# Nanobody variants against an archaeal JAB domain-containing protein

Target, a JAB domain-containing protein from Archaea: MYIRKEALELILGASREIYPNEFGGMLRGTDDVIEEVLLIPGSIFGDRFASTRFDMVPIDHSIIGSVHSHPSNSFEPSGADLRYFKRLGKIHLIVRKPYGSIVDIAAYDRGGKRISLEPKNR

Starting nanobody, numbered sequentially along the chain: QVQLQESGGGLVQAGGSLRLSCAASGSISSILNSGWYRQAPGKEREFVAAITRKGYTFYADSVKGRFTISRDNAKNTVYLQMNSLKPEDTAVYYCAVQLPNPRGYDYWGQGTQVTVSS

Predicted structure:
Amino acid sequence: MYIRKEALELILGASREIYPNEFGGMLRGTDDVIEEVLLIPGSIFGDRFASTRFDMVPIDHSIIGSVHSHPSNSFEPSGADLRYFKRLGKIHLIVRKPYGSIVDIAAYDRGGKRISLEPKNR
Amino acid sequence: QVQLQESGGGLVQAGGSLRLSCAASGSISSILNSGWYRQAPGKEREFVAAITRKGYTFYADSVKGRFTISRDNAKNTVYLQMNSLKPEDTAVYYCAVQLPNPRGYDYWGQGTQVTVSS
């Protein structure tokens, strides 16, 4: 799985900016390239951003998955994360502290299995 | 089981060089992304450098041009070449590797001390 550098930088930057709250968004792209991140506006405040958003996201064919940050140094999916991964998209990213680079991002398939993630220059 | 052995730390004068190694052993099929972090006394752990499975590299701004991350897949080893060392590089350096497991667990080394004297 590839991610465009602009999307990668947005994810890391947004995660740092919103800390200690959780950043969340949807991934737009192709079967093999994450091209854009769509931020989910107007979320309920606090640590529950991800739990309130997946019933409200409009689905189109260019939405391939989701992304959210953890305010901790772990990107291990919770039980709620794993249930969410099954409902929407094929690719799911979790971002952990210190939000420094791609090594702080884990990519998962719908079943919660790890996938490789590589930057794409153009 | 997977174990990480970090080595190559020590005391060095400013302007000197060190090469850190992080050798992974045990039941390893492949390493996905890997990287180096550091933690100075009284500070939070910070990102230093990362390398992907395909060899793309990333660096913190404070180390660009001085540090080089690399990997040897045959040896399951990740390296950090540190040149032009400064006293502010003094820290415990940790490696982390991502493995293809179902829960996205990664593995961390025990840390190796780097001390740069002026």

All structures and binding effects described here come from computation rather than measurement.

## 1. Position 102 in CDR3

Changing P to Y at position 102 of the nanobody gave a far poorer predicted binder than the parent, the starting design. The proline had only grazed target Y108, G112 and R114, and the variant could not be placed reliably on the target. Proline restricts the backbone, so it may have mattered more for loop shape than for direct contact.

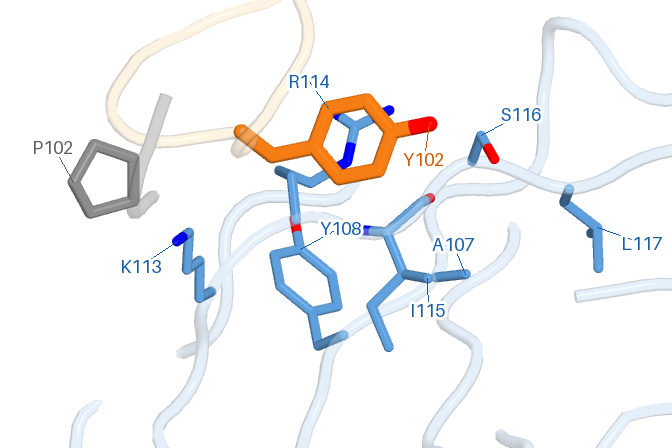
P to Y at position 102, laid onto the parent's pose near target Y108 and R114, with the old side chain gray, the new one orange and target residues blue. Each close-up shows one of several predicted models, with close polar atoms joined by dashes; the text goes by what most predictions agree on, which may be fewer bonds.

## 2. Position 34 in CDR1

The variant with S to L at position 34 was a poorer predicted binder. The serine had made marginal contact with target V103. Although leucine is a natural partner for valine, no dependable binding arrangement emerged, perhaps because the site lacked room for it.

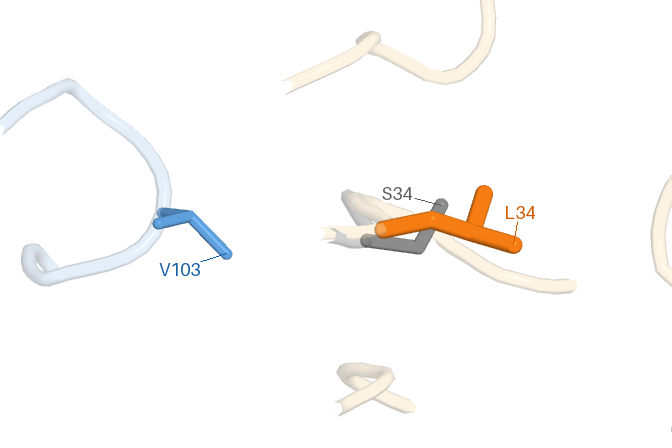
S to L at position 34, with target V103.

## 3. Position 50 in CDR2

A to T at position 50 produced a much poorer predicted binder. The alanine's methyl group had rested against target V103, whereas the threonine variant had no well-defined docking position. A branched side chain bearing a hydroxyl probably suited this close, nonpolar contact badly.

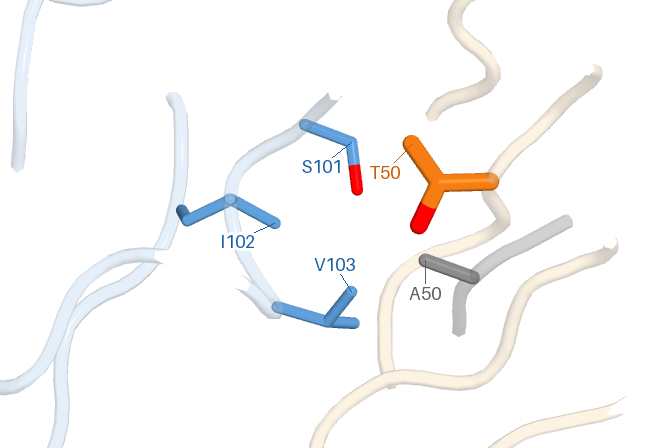
A to T at position 50, with target S101, I102 and V103.

## 4. Position 104 in CDR3

With G to V at position 104, the nanobody was a poorer predicted binder. The glycine backbone had formed a hydrogen bond with target R114, and the variant's placement was uncertain. Valine allows far fewer backbone conformations than glycine and may have disfavored the shape needed for that bond.

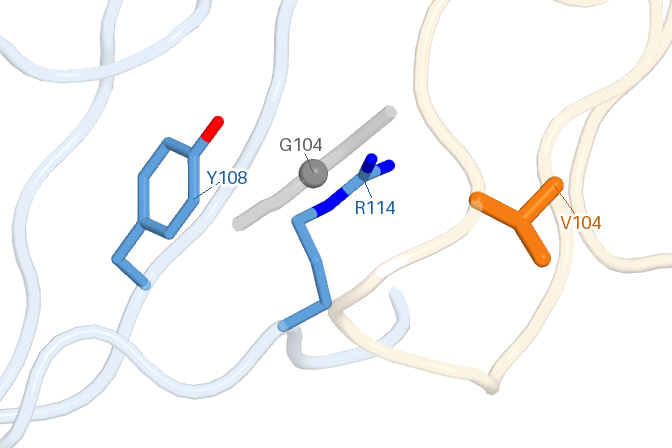
G to V at position 104, overlaid on the parent's pose beside target Y108 and R114.

## 5. Position 106 in CDR3

Mutating D to F at position 106 made a far poorer predicted binder. The aspartate had lain against target F75 and formed a salt bridge with target R96. Phenylalanine could in principle stack with F75, but no credible complex was obtained, suggesting that an aromatic ring could not make up for the lost charge pair.

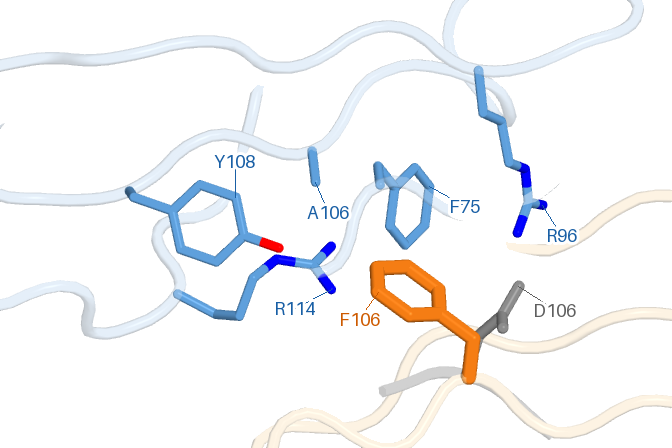
D to F at position 106, superposed on the parent's pose near target F75 and R96.

## 6. Position 33 in CDR1

A much poorer predicted binder resulted from N to W at position 33. The asparagine had sat just within reach of target I102, V103 and L117. Despite these hydrophobic neighbors, the tryptophan variant found no convincing fit, possibly because its large ring system crowded the site.

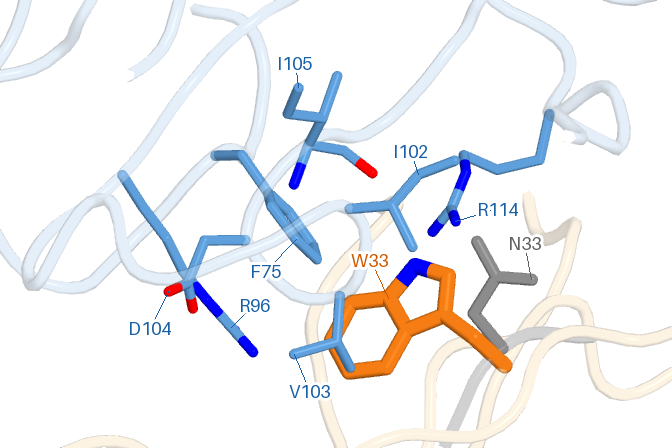
N to W at position 33, placed on the parent's pose near target I102, V103 and I105.

## 7. Position 58 in CDR2

The mutation F to N at position 58 yielded a poorer predicted binder. The phenylalanine had covered a mostly nonpolar patch formed by target L8, S101, I102 and P119. With asparagine the binding mode was unresolved, and the smaller, polar side chain was probably unable to bury that surface.

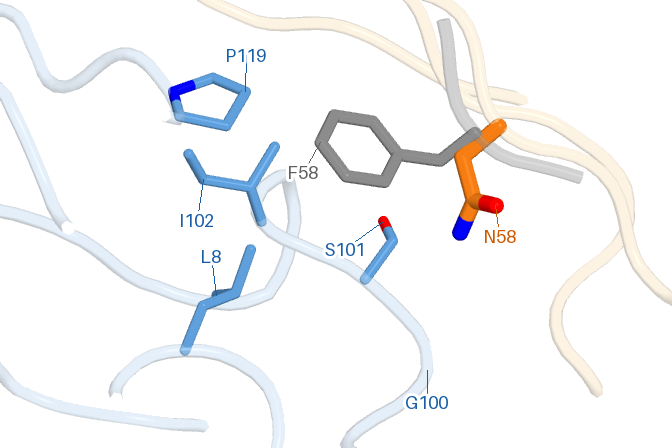
F to N at position 58, with target L8, S101, I102 and P119.

## 8. Position 54 in CDR2

Changing K to R at position 54 gave a better predicted binder, which became the parent. Like the lysine, the arginine hydrogen bonded to target Y2, lay against target E118 and bonded to E118 through its own backbone. These unchanged contacts did not explain the gain, although the broad guanidinium group may have offered better hydrogen-bond geometry while keeping a positive charge near the glutamate.

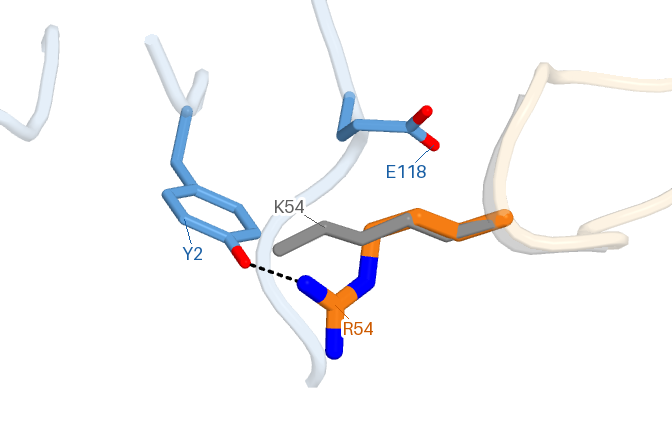
K to R at position 54, with target Y2 and E118.

## 9. Position 98 in CDR3

Q to T at position 98 left the nanobody a far poorer predicted binder than the new parent. The glutamine had nestled against target F75 and R114, with hydrogen bonds to R114 and to the backbone of target V103 and I105. The variant could not be docked with any certainty. Threonine is also polar, but was probably too short to span these partners.

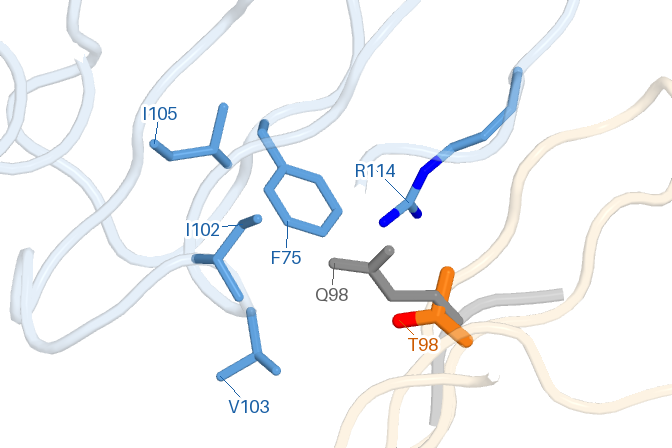
Q to T at position 98, with target F75, V103, I105 and R114.

## 10. Position 35 in CDR1

The variant carrying G to L at position 35 was a much poorer predicted binder. Leucine packed against target V103, which the glycine had only brushed, and nanobody L32 gained contact with target R114 and S116. However, nanobody N33 lost the hydrogen bond it made to the target L117 backbone in the parent. Framework Y37 also lost its hydrogen bond to target R96 and its contact with target P98. The added bulk apparently shifted the interface, costing more than the new packing returned.

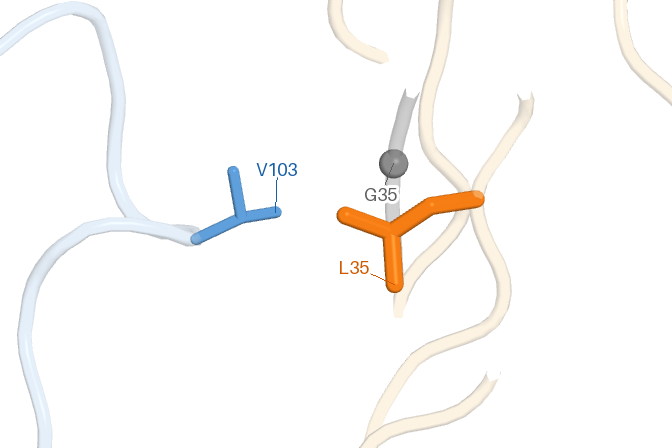
G to L at position 35, with target V103.

## 11. Position 101 in CDR3

With N to T at position 101, the variant was about as good a predicted binder as the parent, and the mutation was not kept. Both side chains made only glancing contact with target R114, consistent with a peripheral site that accepted either small polar residue.

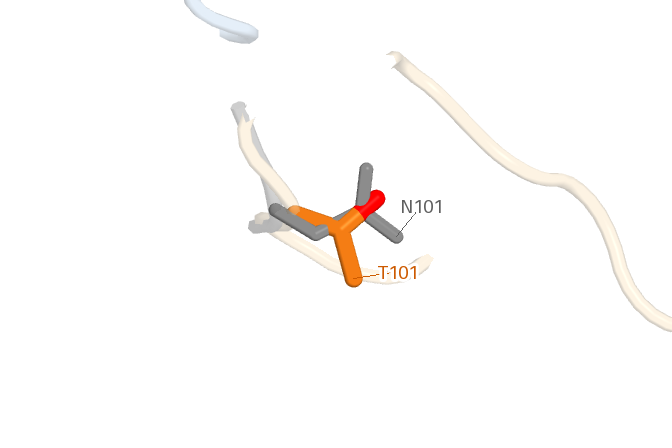
N to T at position 101, with no target residue near enough to be drawn.

## 12. Position 33 in CDR1

Mutating N to H at position 33 produced a poorer predicted binder. Histidine preserved the asparagine's hydrogen bond to the target L117 backbone and added packing against target I102 and V103, but framework W108 lost contact with target R96. Together with the tryptophan variant, this suggested that a ring here was hard to accommodate without disturbing the wider fit.

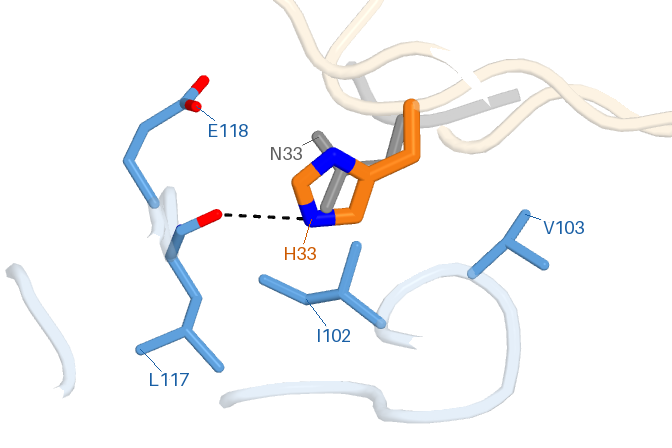
N to H at position 33, with target I102, V103 and L117.

## 13. Position 52 in CDR2

A far poorer predicted binder came from T to R at position 52. The threonine had hydrogen bonded to target E118. Arginine might have paired with that glutamate, yet the variant had no trustworthy position on the target. The long side chain may not have fitted where a short hydroxyl-bearing one already reached its partner.

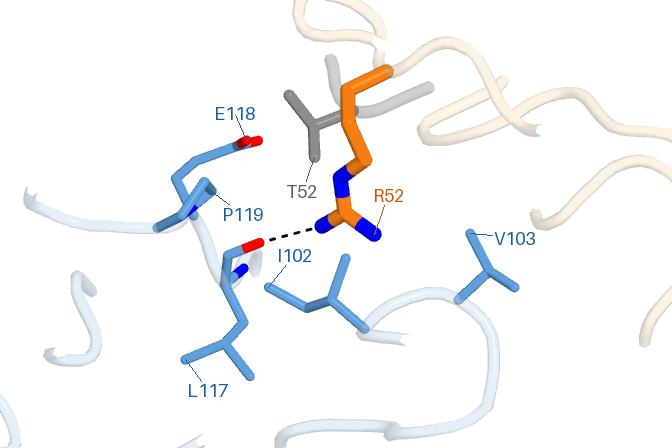
T to R at position 52, with target I102, E118 and P119.

## 14. Position 106 in CDR3

The mutation D to Y at position 106 made a much poorer predicted binder. It removed the aspartate that contacted target F75 and paired with target R96, and the modelled complex was unreliable. Tyrosine's hydroxyl did not rescue the aromatic substitution, again pointing to a need for negative charge, small size or both.

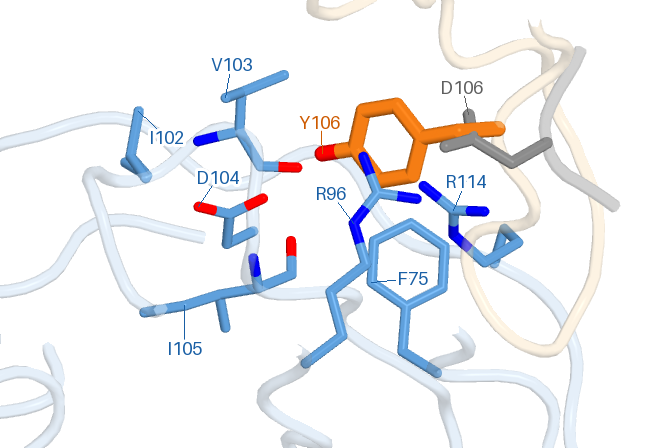
D to Y at position 106, laid onto the parent's pose near target F75 and R96.

## 15. Position 52 in CDR2

With T to Y at position 52, the nanobody was a far poorer predicted binder. Tyrosine has a hydroxyl like the one threonine offered to target E118, but holds it much farther from the backbone, and no clear binding mode was found. Since arginine had fared similarly, size was the likeliest shared problem.

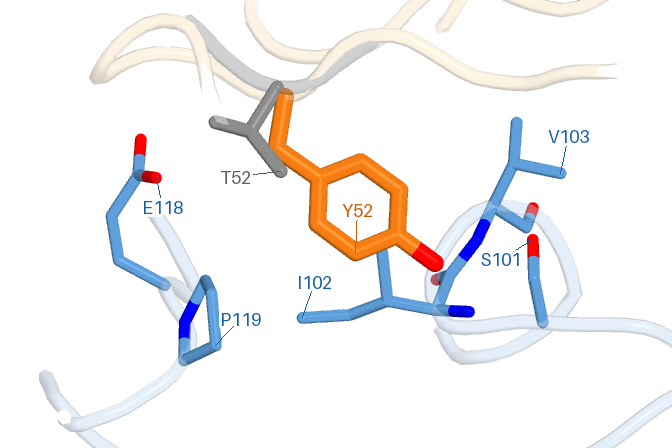
T to Y at position 52, overlaid on the parent's pose near target I102, E118 and P119.

## 16. Position 105 in CDR3

Changing Y to R at position 105 gave a far better predicted binder, and the mutation was kept. The tyrosine had simply rested against target E76, whereas the arginine formed a salt bridge with it. This charge pairing probably accounted for the gain, outweighing the loss of contact between nanobody F58 and target S101.

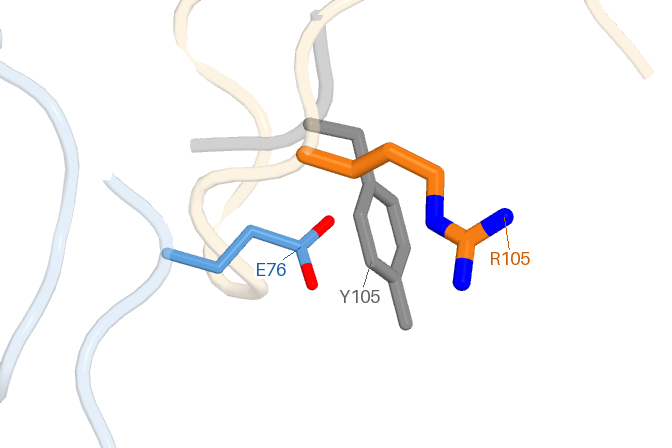
Y to R at position 105, with target E76.

## Final design and the target's preferences

The best design combined K to R at position 54 with Y to R at position 105. It was a far better predicted binder than the starting nanobody, although its interface was modelled with only moderate confidence.

Final sequence: QVQLQESGGGLVQAGGSLRLSCAASGSISSILNSGWYRQAPGKEREFVAAITRRGYTFYADSVKGRFTISRDNAKNTVYLQMNSLKPEDTAVYYCAVQLPNPRGRDYWGQGTQVTVSS

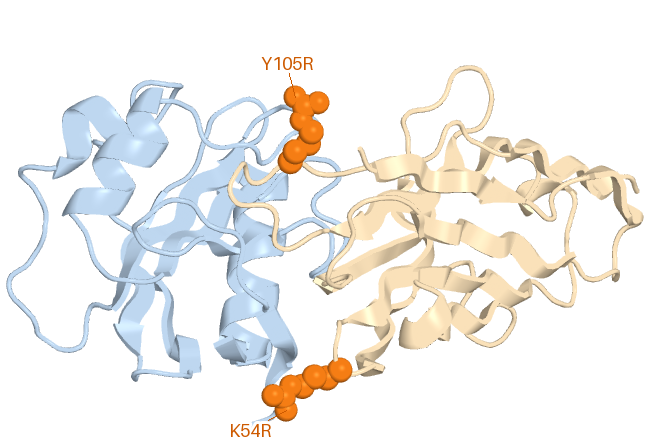
The final complex, with the target pale blue, the nanobody pale orange and the side chains that differ from the start as orange spheres.

The predictions favored matching the target's charges with side chains of suitable reach. In CDR3, this meant arginine at position 105 for target E76 and aspartate at 106 for target R96. The long, polar Q98 reached target R114 and the backbone of V103 and I105, while G104 bonded to R114 through its main chain. In CDR2, the preference was for arginine at 54 beside target Y2 and E118, with a short hydrogen-bonding threonine at 52.

The target's nonpolar surface was best served by a large hydrophobic residue at nanobody position 58, over target L8, I102 and P119, and by small residues at 34, 35 and 50, around target V103. Asparagine at 33 supplied a compact partner for the target L117 backbone. Framework Y37, F47 and W108 also packed against the target, and framework E44 paired with target K97, but these positions were not varied.

The predictions argued against adding bulk at nanobody positions 33, 34, 35, 50 and 52, putting aromatics at 106, shortening the side chains at 58 and 98, or replacing P102 and G104, which may shape the CDR3 loop. Extra packing was no advantage when established contacts were lost elsewhere, and the largest predicted gain came from giving an already contacted target glutamate a positively charged partner.